# Substitutions in a minibinder against an LTXXQ motif family protein

A phenylalanine stood out on the helical surface of the target, an LTXXQ motif family protein from Telmatospirillum siberiense, where its ring met both helices of a 68-residue minibinder. A script made substitutions in this binder, and each trial was compared with the baseline, the best design up to that point. All structures and effects described here were predicted by computation, and none was tested in the laboratory.

Target sequence: MLSADRAERRIRELHEKLGITQEQEGLWGTVAQTMRDNGKTFETSMADRSARLKDKNLTAVDDLKSFQVIADQHADGLKRLIPAFEELYAAMTPDQQKRADHVFGEHQRHAHMSHM

Starting binder: SLDLSKLSDEEFKEFLRREMKSAKESADKVIDARFAGYSDEEKEELKKKAHQPIEAIFGYAFFLYFSD

In silico complex, binder last:
């Protein structure tokens, strides 16, 4: 399955979980597009990094430098995602905001648990 | 080379876990070499700090592609 297909599935799931209303679709569209772009960028960079790691001459320092590209793209992706999400969040009802806070908690739990 | 579009969801999750482990191992090697004179406890603290941004990046990736 393409990572773009995984991202679209995730976007549909979040649209449903957050109870996005018709009036919110424009703001949601900006969030969704940022998620698509970030997912595509990440997949491309991970495939490139994985190919480089098979180079037997790669030092640990070289490998970290290659990962720095991914870290920079992650930061840039958050710089675009955060303001789009803030605009949507401000237009949400308290119940929707509670659901959004839960989804954000999943993100933090994944960050803590992904190394297990 | 690796074609991520041909992986199942479970294979892609395993790919992400493997890539995170590899990045952490590279960070550990750099710390061991750069801070060779530090105690084991000091190096372990540096490694934990280096792992945090790596874990955050992969946690965000899991968020983009998968529900809990």
């Amino acid at each position: 399955m393409l990572s773009a297909d995984r991202a679209e599935r995730r976007i549909r799931e979040l649209h449903e979980k957050l109870g996005i209303t018709q009036e919110q679709e424009g703001l949601w569209g900006t969030v969704a597009q940022t998620m698509r772009d970030n997912g595509k960028t990440f997949e491309t960079s991970m495939a490139d990094r994985s190919a480089r790691l098979k180079d037997k001459n790669l030092t640990a320092v070289d490998d970290l430098k290659s990962f720095q590209v991914i870290a920079d793209q992650h930061a840039d992706g958050l710089k675009r995602l955060i303001p789009a999400f803030e605009e949507l969040y401000a237009a949400m009802t308290p119940d929707q905001q509670k659901r959004a806070d839960h989804v954000f908690g999943e993100h933090q739990r994944h960050a803590h648990m992904s190394h297990m | 080379s690796l074609d991520l579009s041909k992986l199942s969801d479970e294979e892609f999750k395993e790919f992400l876990r493997r890539e995170m482990k590899s990045a952490k191992e590279s960070a550990d090697k750099v710390i061991d070499a750069r801070f060779a004179g530090y105690s084991d406890e000091e190096k372990e603290e540096l490694k934990k700090k280096a792992h945090q941004p790596i874990e955050a990046i992969f946690g965000y990736a899991f968020f983009l592609y998968f529900s809990d």

That ring, target Phe67, belonged to a largely nonpolar surface that included Phe42, Met46 and Leu64. Elsewhere, target Arg6, Arg9 and Arg10 formed a basic patch that met residues near both ends of the binder.

## Trial 1: E55M

E55M, in the binder's second helix, left computed binding about the same and was not kept. Methionine lay against target His115 as glutamate had, which suggested that this contact did not need a negative charge.

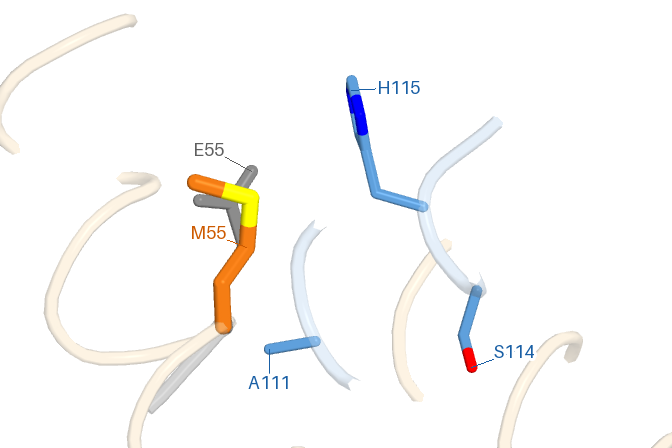
E55M is shown with the old side chain in gray, the new one in orange, and target Ala111, Ser114 and His115 in blue. In every panel, a dashed line is a polar contact in that particular model; the text counts only contacts that most of the models share.

## Trial 2: Y65L

Y65L, near the end of the second helix, made little difference to predicted affinity, and the baseline stood. Tyrosine had contacted target Ser3, Arg6, Gly39 and Phe42 and hydrogen-bonded to the Gly39 backbone, whereas leucine only grazed them. New salt bridges from binder Asp68 to target Arg10 and Lys17 may have offset the loss.

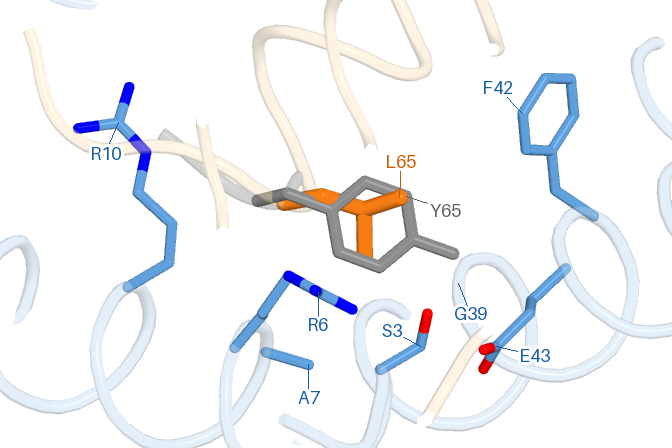
Y65L is shown among target Ser3, Arg6, Gly39, Phe42 and Glu43.

## Trial 3: L7W and M20S

Together, L7W and M20S were predicted to weaken binding and were discarded. In the N-terminal loop, Trp7 kept the backbone hydrogen bond to target Arg6 but lost the one to Met1. In the first helix, the short, polar Ser20 gave up methionine's packing against target Ser114 and His115. Either loss could have been responsible.

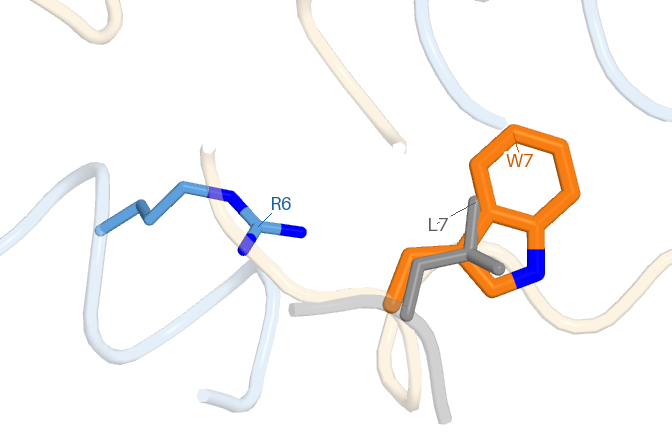
L7W is shown beside target Arg6.

## Trial 4: F66Q

Computed binding went down with F66Q, in the C-terminal tail, so phenylalanine stayed. Glutamine preserved the backbone hydrogen bond to target Arg10 but rested on His110 instead of Arg6. An aromatic ring offers a broad face to an arginine side chain, and losing that pairing was a plausible cause.

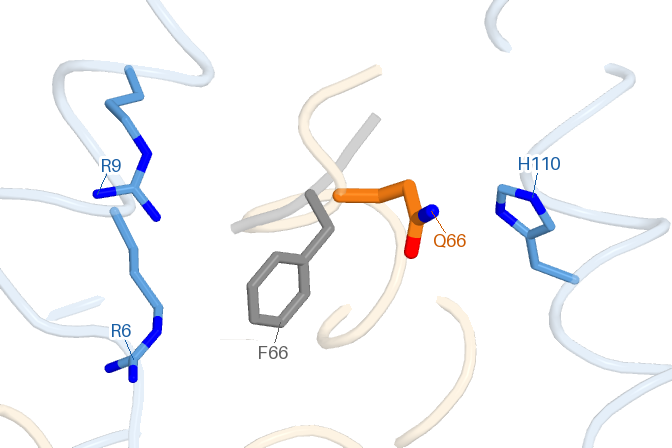
F66Q is shown with target Arg6, Arg9 and His110.

## Trial 5: S67N

S67N, also in the tail, was expected to reduce affinity and was rejected. Serine had only brushed target Arg10, Glu13 and Lys17, while asparagine hydrogen-bonded to Arg10 and Lys17. These gains did not explain the result, although binder Tyr65 also lost contact with target Phe42.

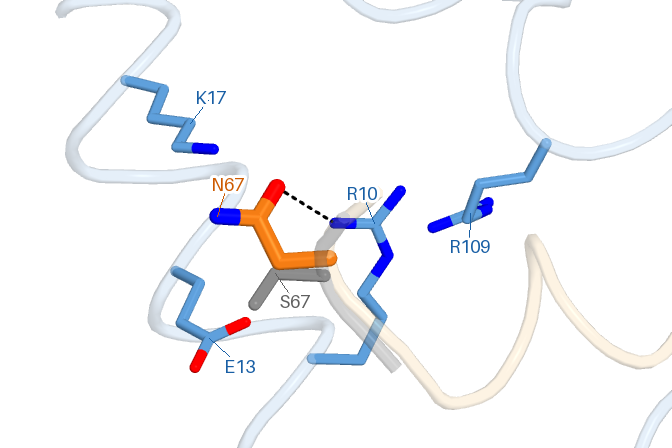
S67N is shown near target Arg10, Glu13 and Lys17.

## Trial 6: L2V

With L2V, predicted binding was essentially unchanged, and leucine was retained. Both side chains barely reached target Ser50 from the binder's N-terminal loop, so there was probably little packing to lose.

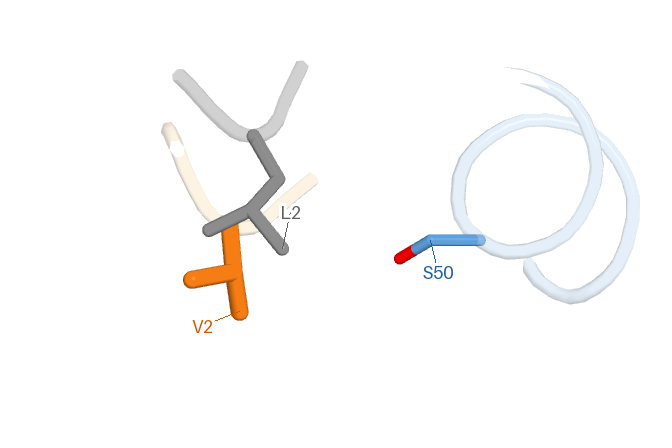
L2V is shown next to target Ser50.

## Trial 7: F62L and S67R

The pair F62L and S67R lowered computed binding and was set aside. In the second helix, Leu62 kept phenylalanine's contact with target His110 but exchanged Ser114 for Met113. Binder Arg67 made only glancing contacts, including with target Arg10 and Glu13, and formed no salt bridge. The effects of the lost ring and the added charge could not be separated.

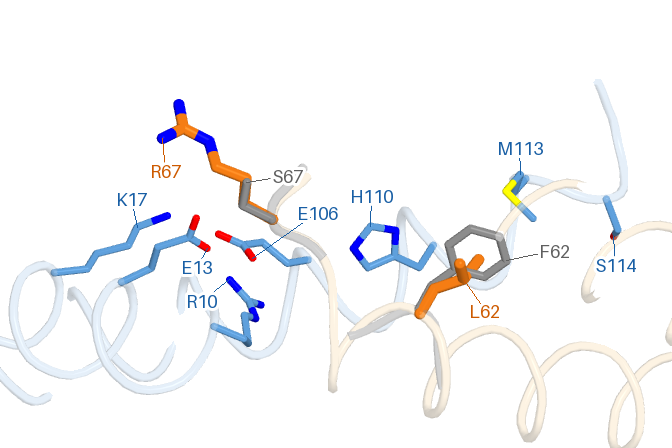
F62L and S67R are shown with target Arg10, Glu13, His110, Met113 and Ser114.

## Trial 8: G59S and L64H

G59S and L64H, both in the second helix, were predicted to strengthen binding and were carried into a new baseline. Binder Leu64 had rested on target Met35 and Asn38; histidine packed against Met35 and Gly39 and hydrogen-bonded to the Met35 backbone, which a leucine side chain cannot do. Binder Ser59, like the glycine before it, hardly touched the target.

Nearby, binder Tyr65 gained packing and a hydrogen bond with target Glu43. Better polar pairing at this end of the helix may have helped, but neither substitution was tried alone.

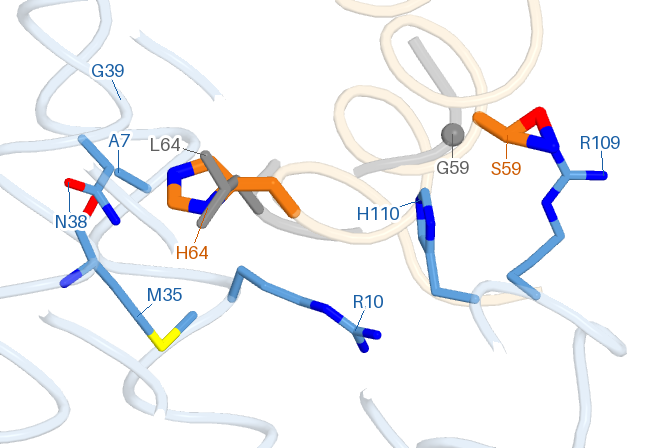
G59S and L64H are shown with target Met35, Asn38, Gly39 and His110.

## Trial 9: Y65L

Repeated on the new baseline, Y65L was predicted to weaken binding and was not adopted. Leucine packed against target Gly39, Phe42 and Glu43 but could not reproduce tyrosine's hydrogen bonds to Glu43 and the Gly39 backbone. Binder His64 also lost its bond to target Met35. The contrast with trial 2 suggested that the tyrosine's value depended on its neighbours.

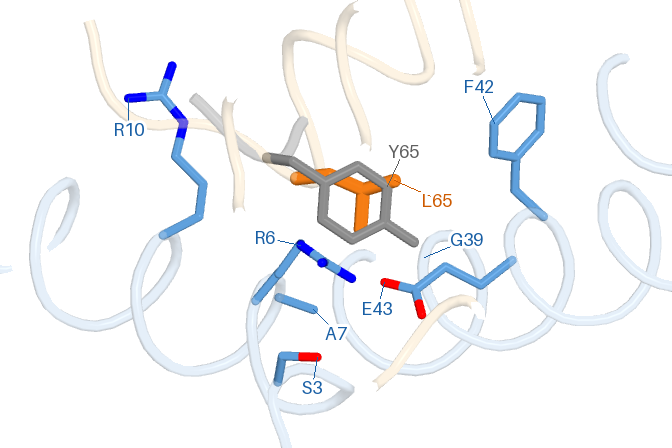
Y65L is shown with target Arg6, Ala7, Gly39, Phe42 and Glu43.

## Trial 10: D68G

D68G, at the C-terminus, had no clear effect on expected affinity, and aspartate remained. It had touched target Glu106, bringing like charges close, whereas glycine scarcely reached that residue. Relief of repulsion and loss of packing may have cancelled out.

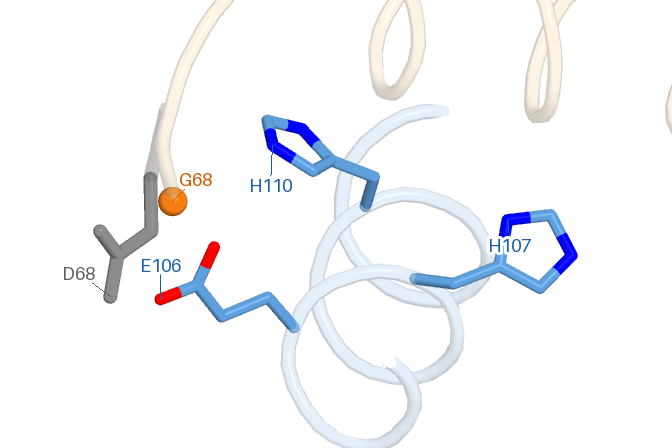
D68G is shown near target Glu106, His107 and His110.

## Trial 11: V30I and F58L

Computed binding went down sharply with V30I and F58L, and both were discarded. In the first helix, Ile30 met target Ala60, Val61 and Leu64 just as valine had. In the second, Phe58 had packed against target Met46 and Phe67, but leucine made no lasting contact. Binder His64 and Tyr65 also lost hydrogen bonds. Removing a large ring from the nonpolar centre seemed the likelier cause, though no trial isolated it.

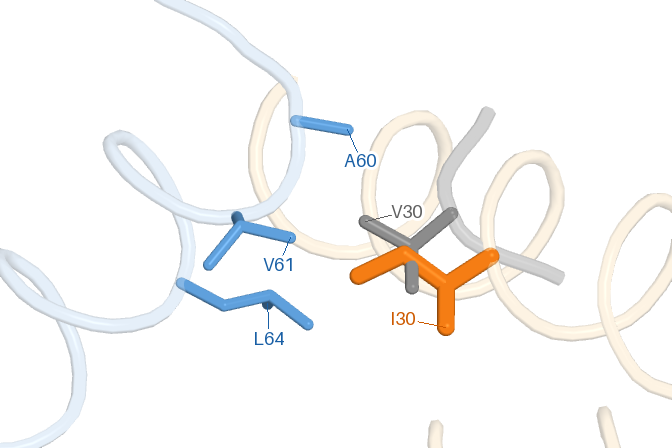
V30I is shown against target Ala60, Val61 and Leu64.

## Trial 12: L2E and S26A

L2E with S26A was expected to reduce affinity, so the baseline held. Binder Glu2 turned faint contacts into packing against target Ala47 and a hydrogen bond to Ser50. In the first helix, Ala26 still touched target Asp63 but lost serine's hydrogen bond to it, along with contacts to target Ala60 and Leu64. Those losses may have outweighed the gains in the loop.

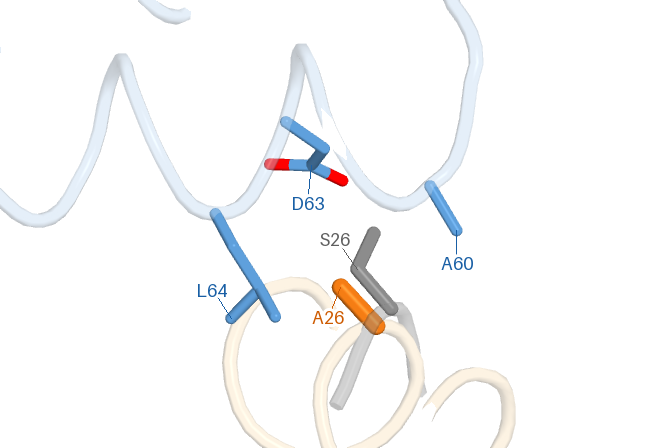
S26A is shown with target Ala60, Asp63 and Leu64.

## Trial 13: Y60R

Y60R, in the second helix, weakened predicted binding and was dropped. Tyrosine had lain against target His74 and Leu78. Arginine kept the His74 contact and added a hydrogen bond there, but lost Leu78. This partly nonpolar patch appeared to suit a ring better than a flexible, charged chain.

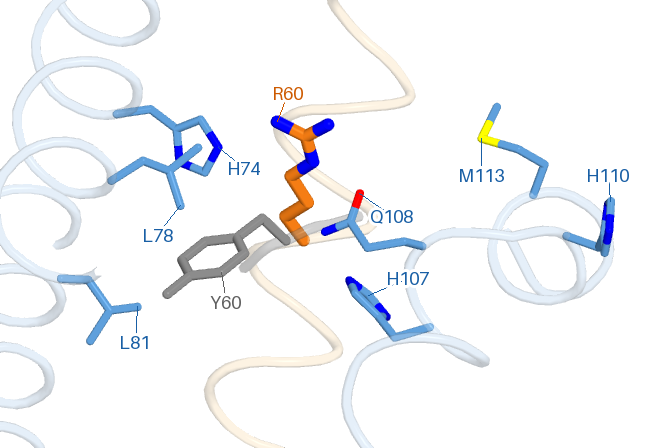
Y60R is shown among target His74, Leu78, Leu81 and His107.

## Trial 14: E55L and A56E

Computed binding stayed about level with E55L and A56E, and neither was kept. In the baseline, these second-helix positions had no stable contact with the target. Leu55 reached target Ser114, and Glu56 skimmed target His74 and His107. Any benefit may have been balanced by losses elsewhere, including the bond from binder His64 to target Met35.

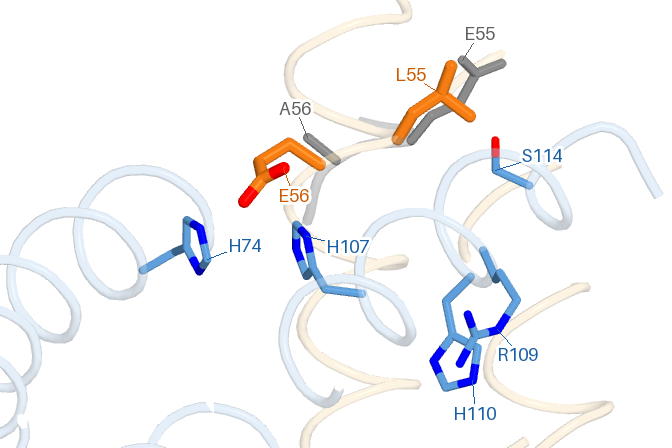
E55L and A56E are shown with target His74, His107 and Ser114.

## Trial 15: F15L

F15L, in the first helix, was predicted to leave affinity much as it was and was not carried forward. Phenylalanine had packed against target Met46 and Ser50, while leucine only grazed Ser50. Binder Glu19 gained contacts with target Arg49 and Ser50, possibly compensating for the smaller side chain.

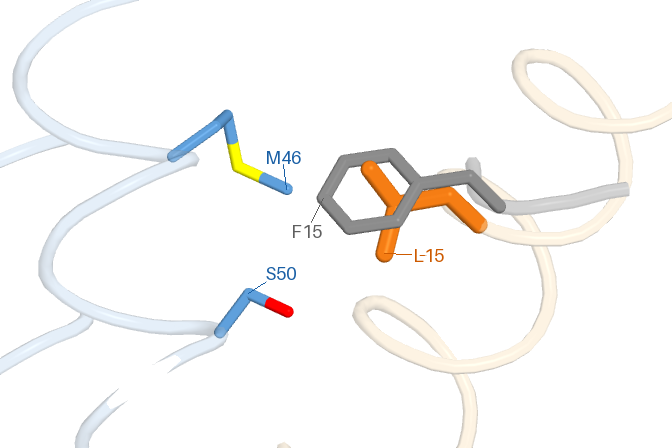
F15L is shown beside target Met46 and Ser50.

## Trial 16: H64L and S67P

H64L and S67P produced no appreciable change in computed binding, and the baseline was retained. The restored leucine contacted target Met35 and Asn38 without histidine's hydrogen bond, and proline lost serine's bond to target Glu13. New contacts from binder Phe58 to target Phe42 and from binder Tyr60 to target Asn38 may have made up the difference. The result cautioned against crediting histidine alone for trial 8.

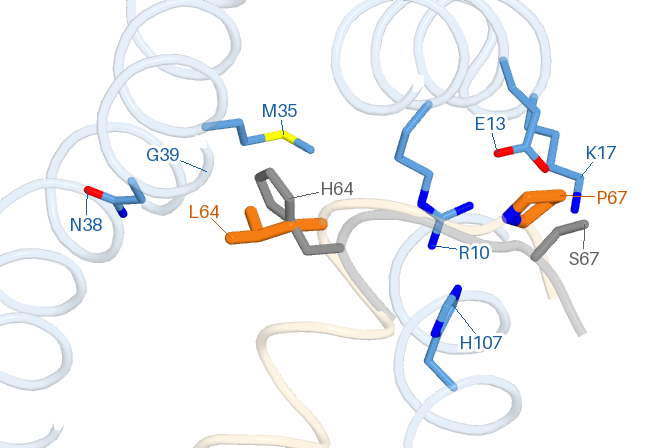
H64L and S67P are shown with target Arg10, Glu13, Met35, Asn38 and Gly39.

## Trial 17: A23F

A23F, in the first helix, was expected to enhance affinity and entered the baseline. Alanine had touched only target Phe67; phenylalanine kept that contact and extended to Met46, Arg49, Asp63 and Ile70. Binder Ser22 also gained a hydrogen bond to target Arg49. The ring probably filled space that a methyl group had left open, outweighing losses such as the contact between binder Phe58 and target Phe67.

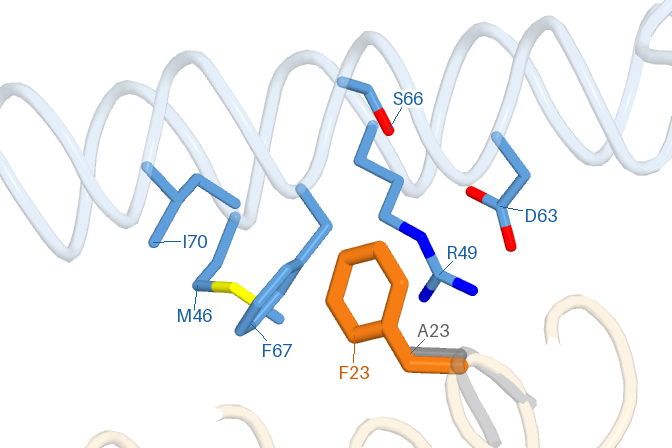
A23F is shown among target Met46, Arg49, Asp63, Phe67 and Ile70.

## The resulting design: A23F, G59S and L64H

The best design overall carried A23F, G59S and L64H. It was predicted to bind more strongly than the starting binder, and its interface was modelled with confidence.

Final binder: SLDLSKLSDEEFKEFLRREMKSFKESADKVIDARFAGYSDEEKEELKKKAHQPIEAIFSYAFFHYFSD

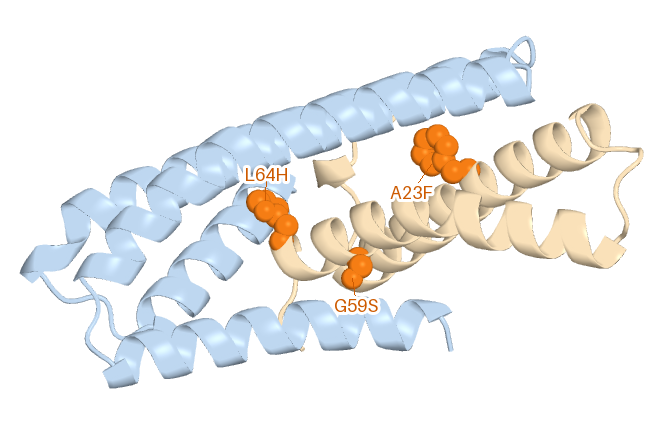
The final complex is shown with the target in pale blue, the binder in pale orange, and the side chains introduced by A23F, G59S and L64H as orange spheres.

## What the predictions favored

The predictions favored large hydrophobic side chains over target Met46 and Phe67. Phenylalanine at binder position 23 was the only substitution to improve computed binding on its own, and a paired trial suggested keeping another at 58. Binder Leu16, Val30, Ile54, Ile57 and Ala61 covered the surrounding nonpolar surface, although their individual contributions were not established. Aromatic residues were also preferred at 60, against target His74 and Leu78, and at 66, against target Arg6.

Around this centre, the favored designs placed hydroxyl groups against acidic residues, with binder Ser26 meeting target Asp63 and binder Tyr65 meeting target Glu43. The tyrosine mattered once the jointly favored Ser59 and His64 were present in the binder. Binder Asp9 and Glu19, never varied, supplied salt bridges to target Arg6, Arg9 and Arg49. Positions 2, 15, 55 and 68 each tolerated a single substitution without predicted gain.

The predictions argued against replacing the rings at binder positions 60 and 66 with charged or polar chains, and against asparagine at 67. Less directly, they disfavored smaller side chains at 20, 26, 62 and especially 58. An added hydrogen bond did not reliably raise computed affinity, and the clearest preference was for filling the space beside target Phe67 while preserving the aromatic side chains already in place.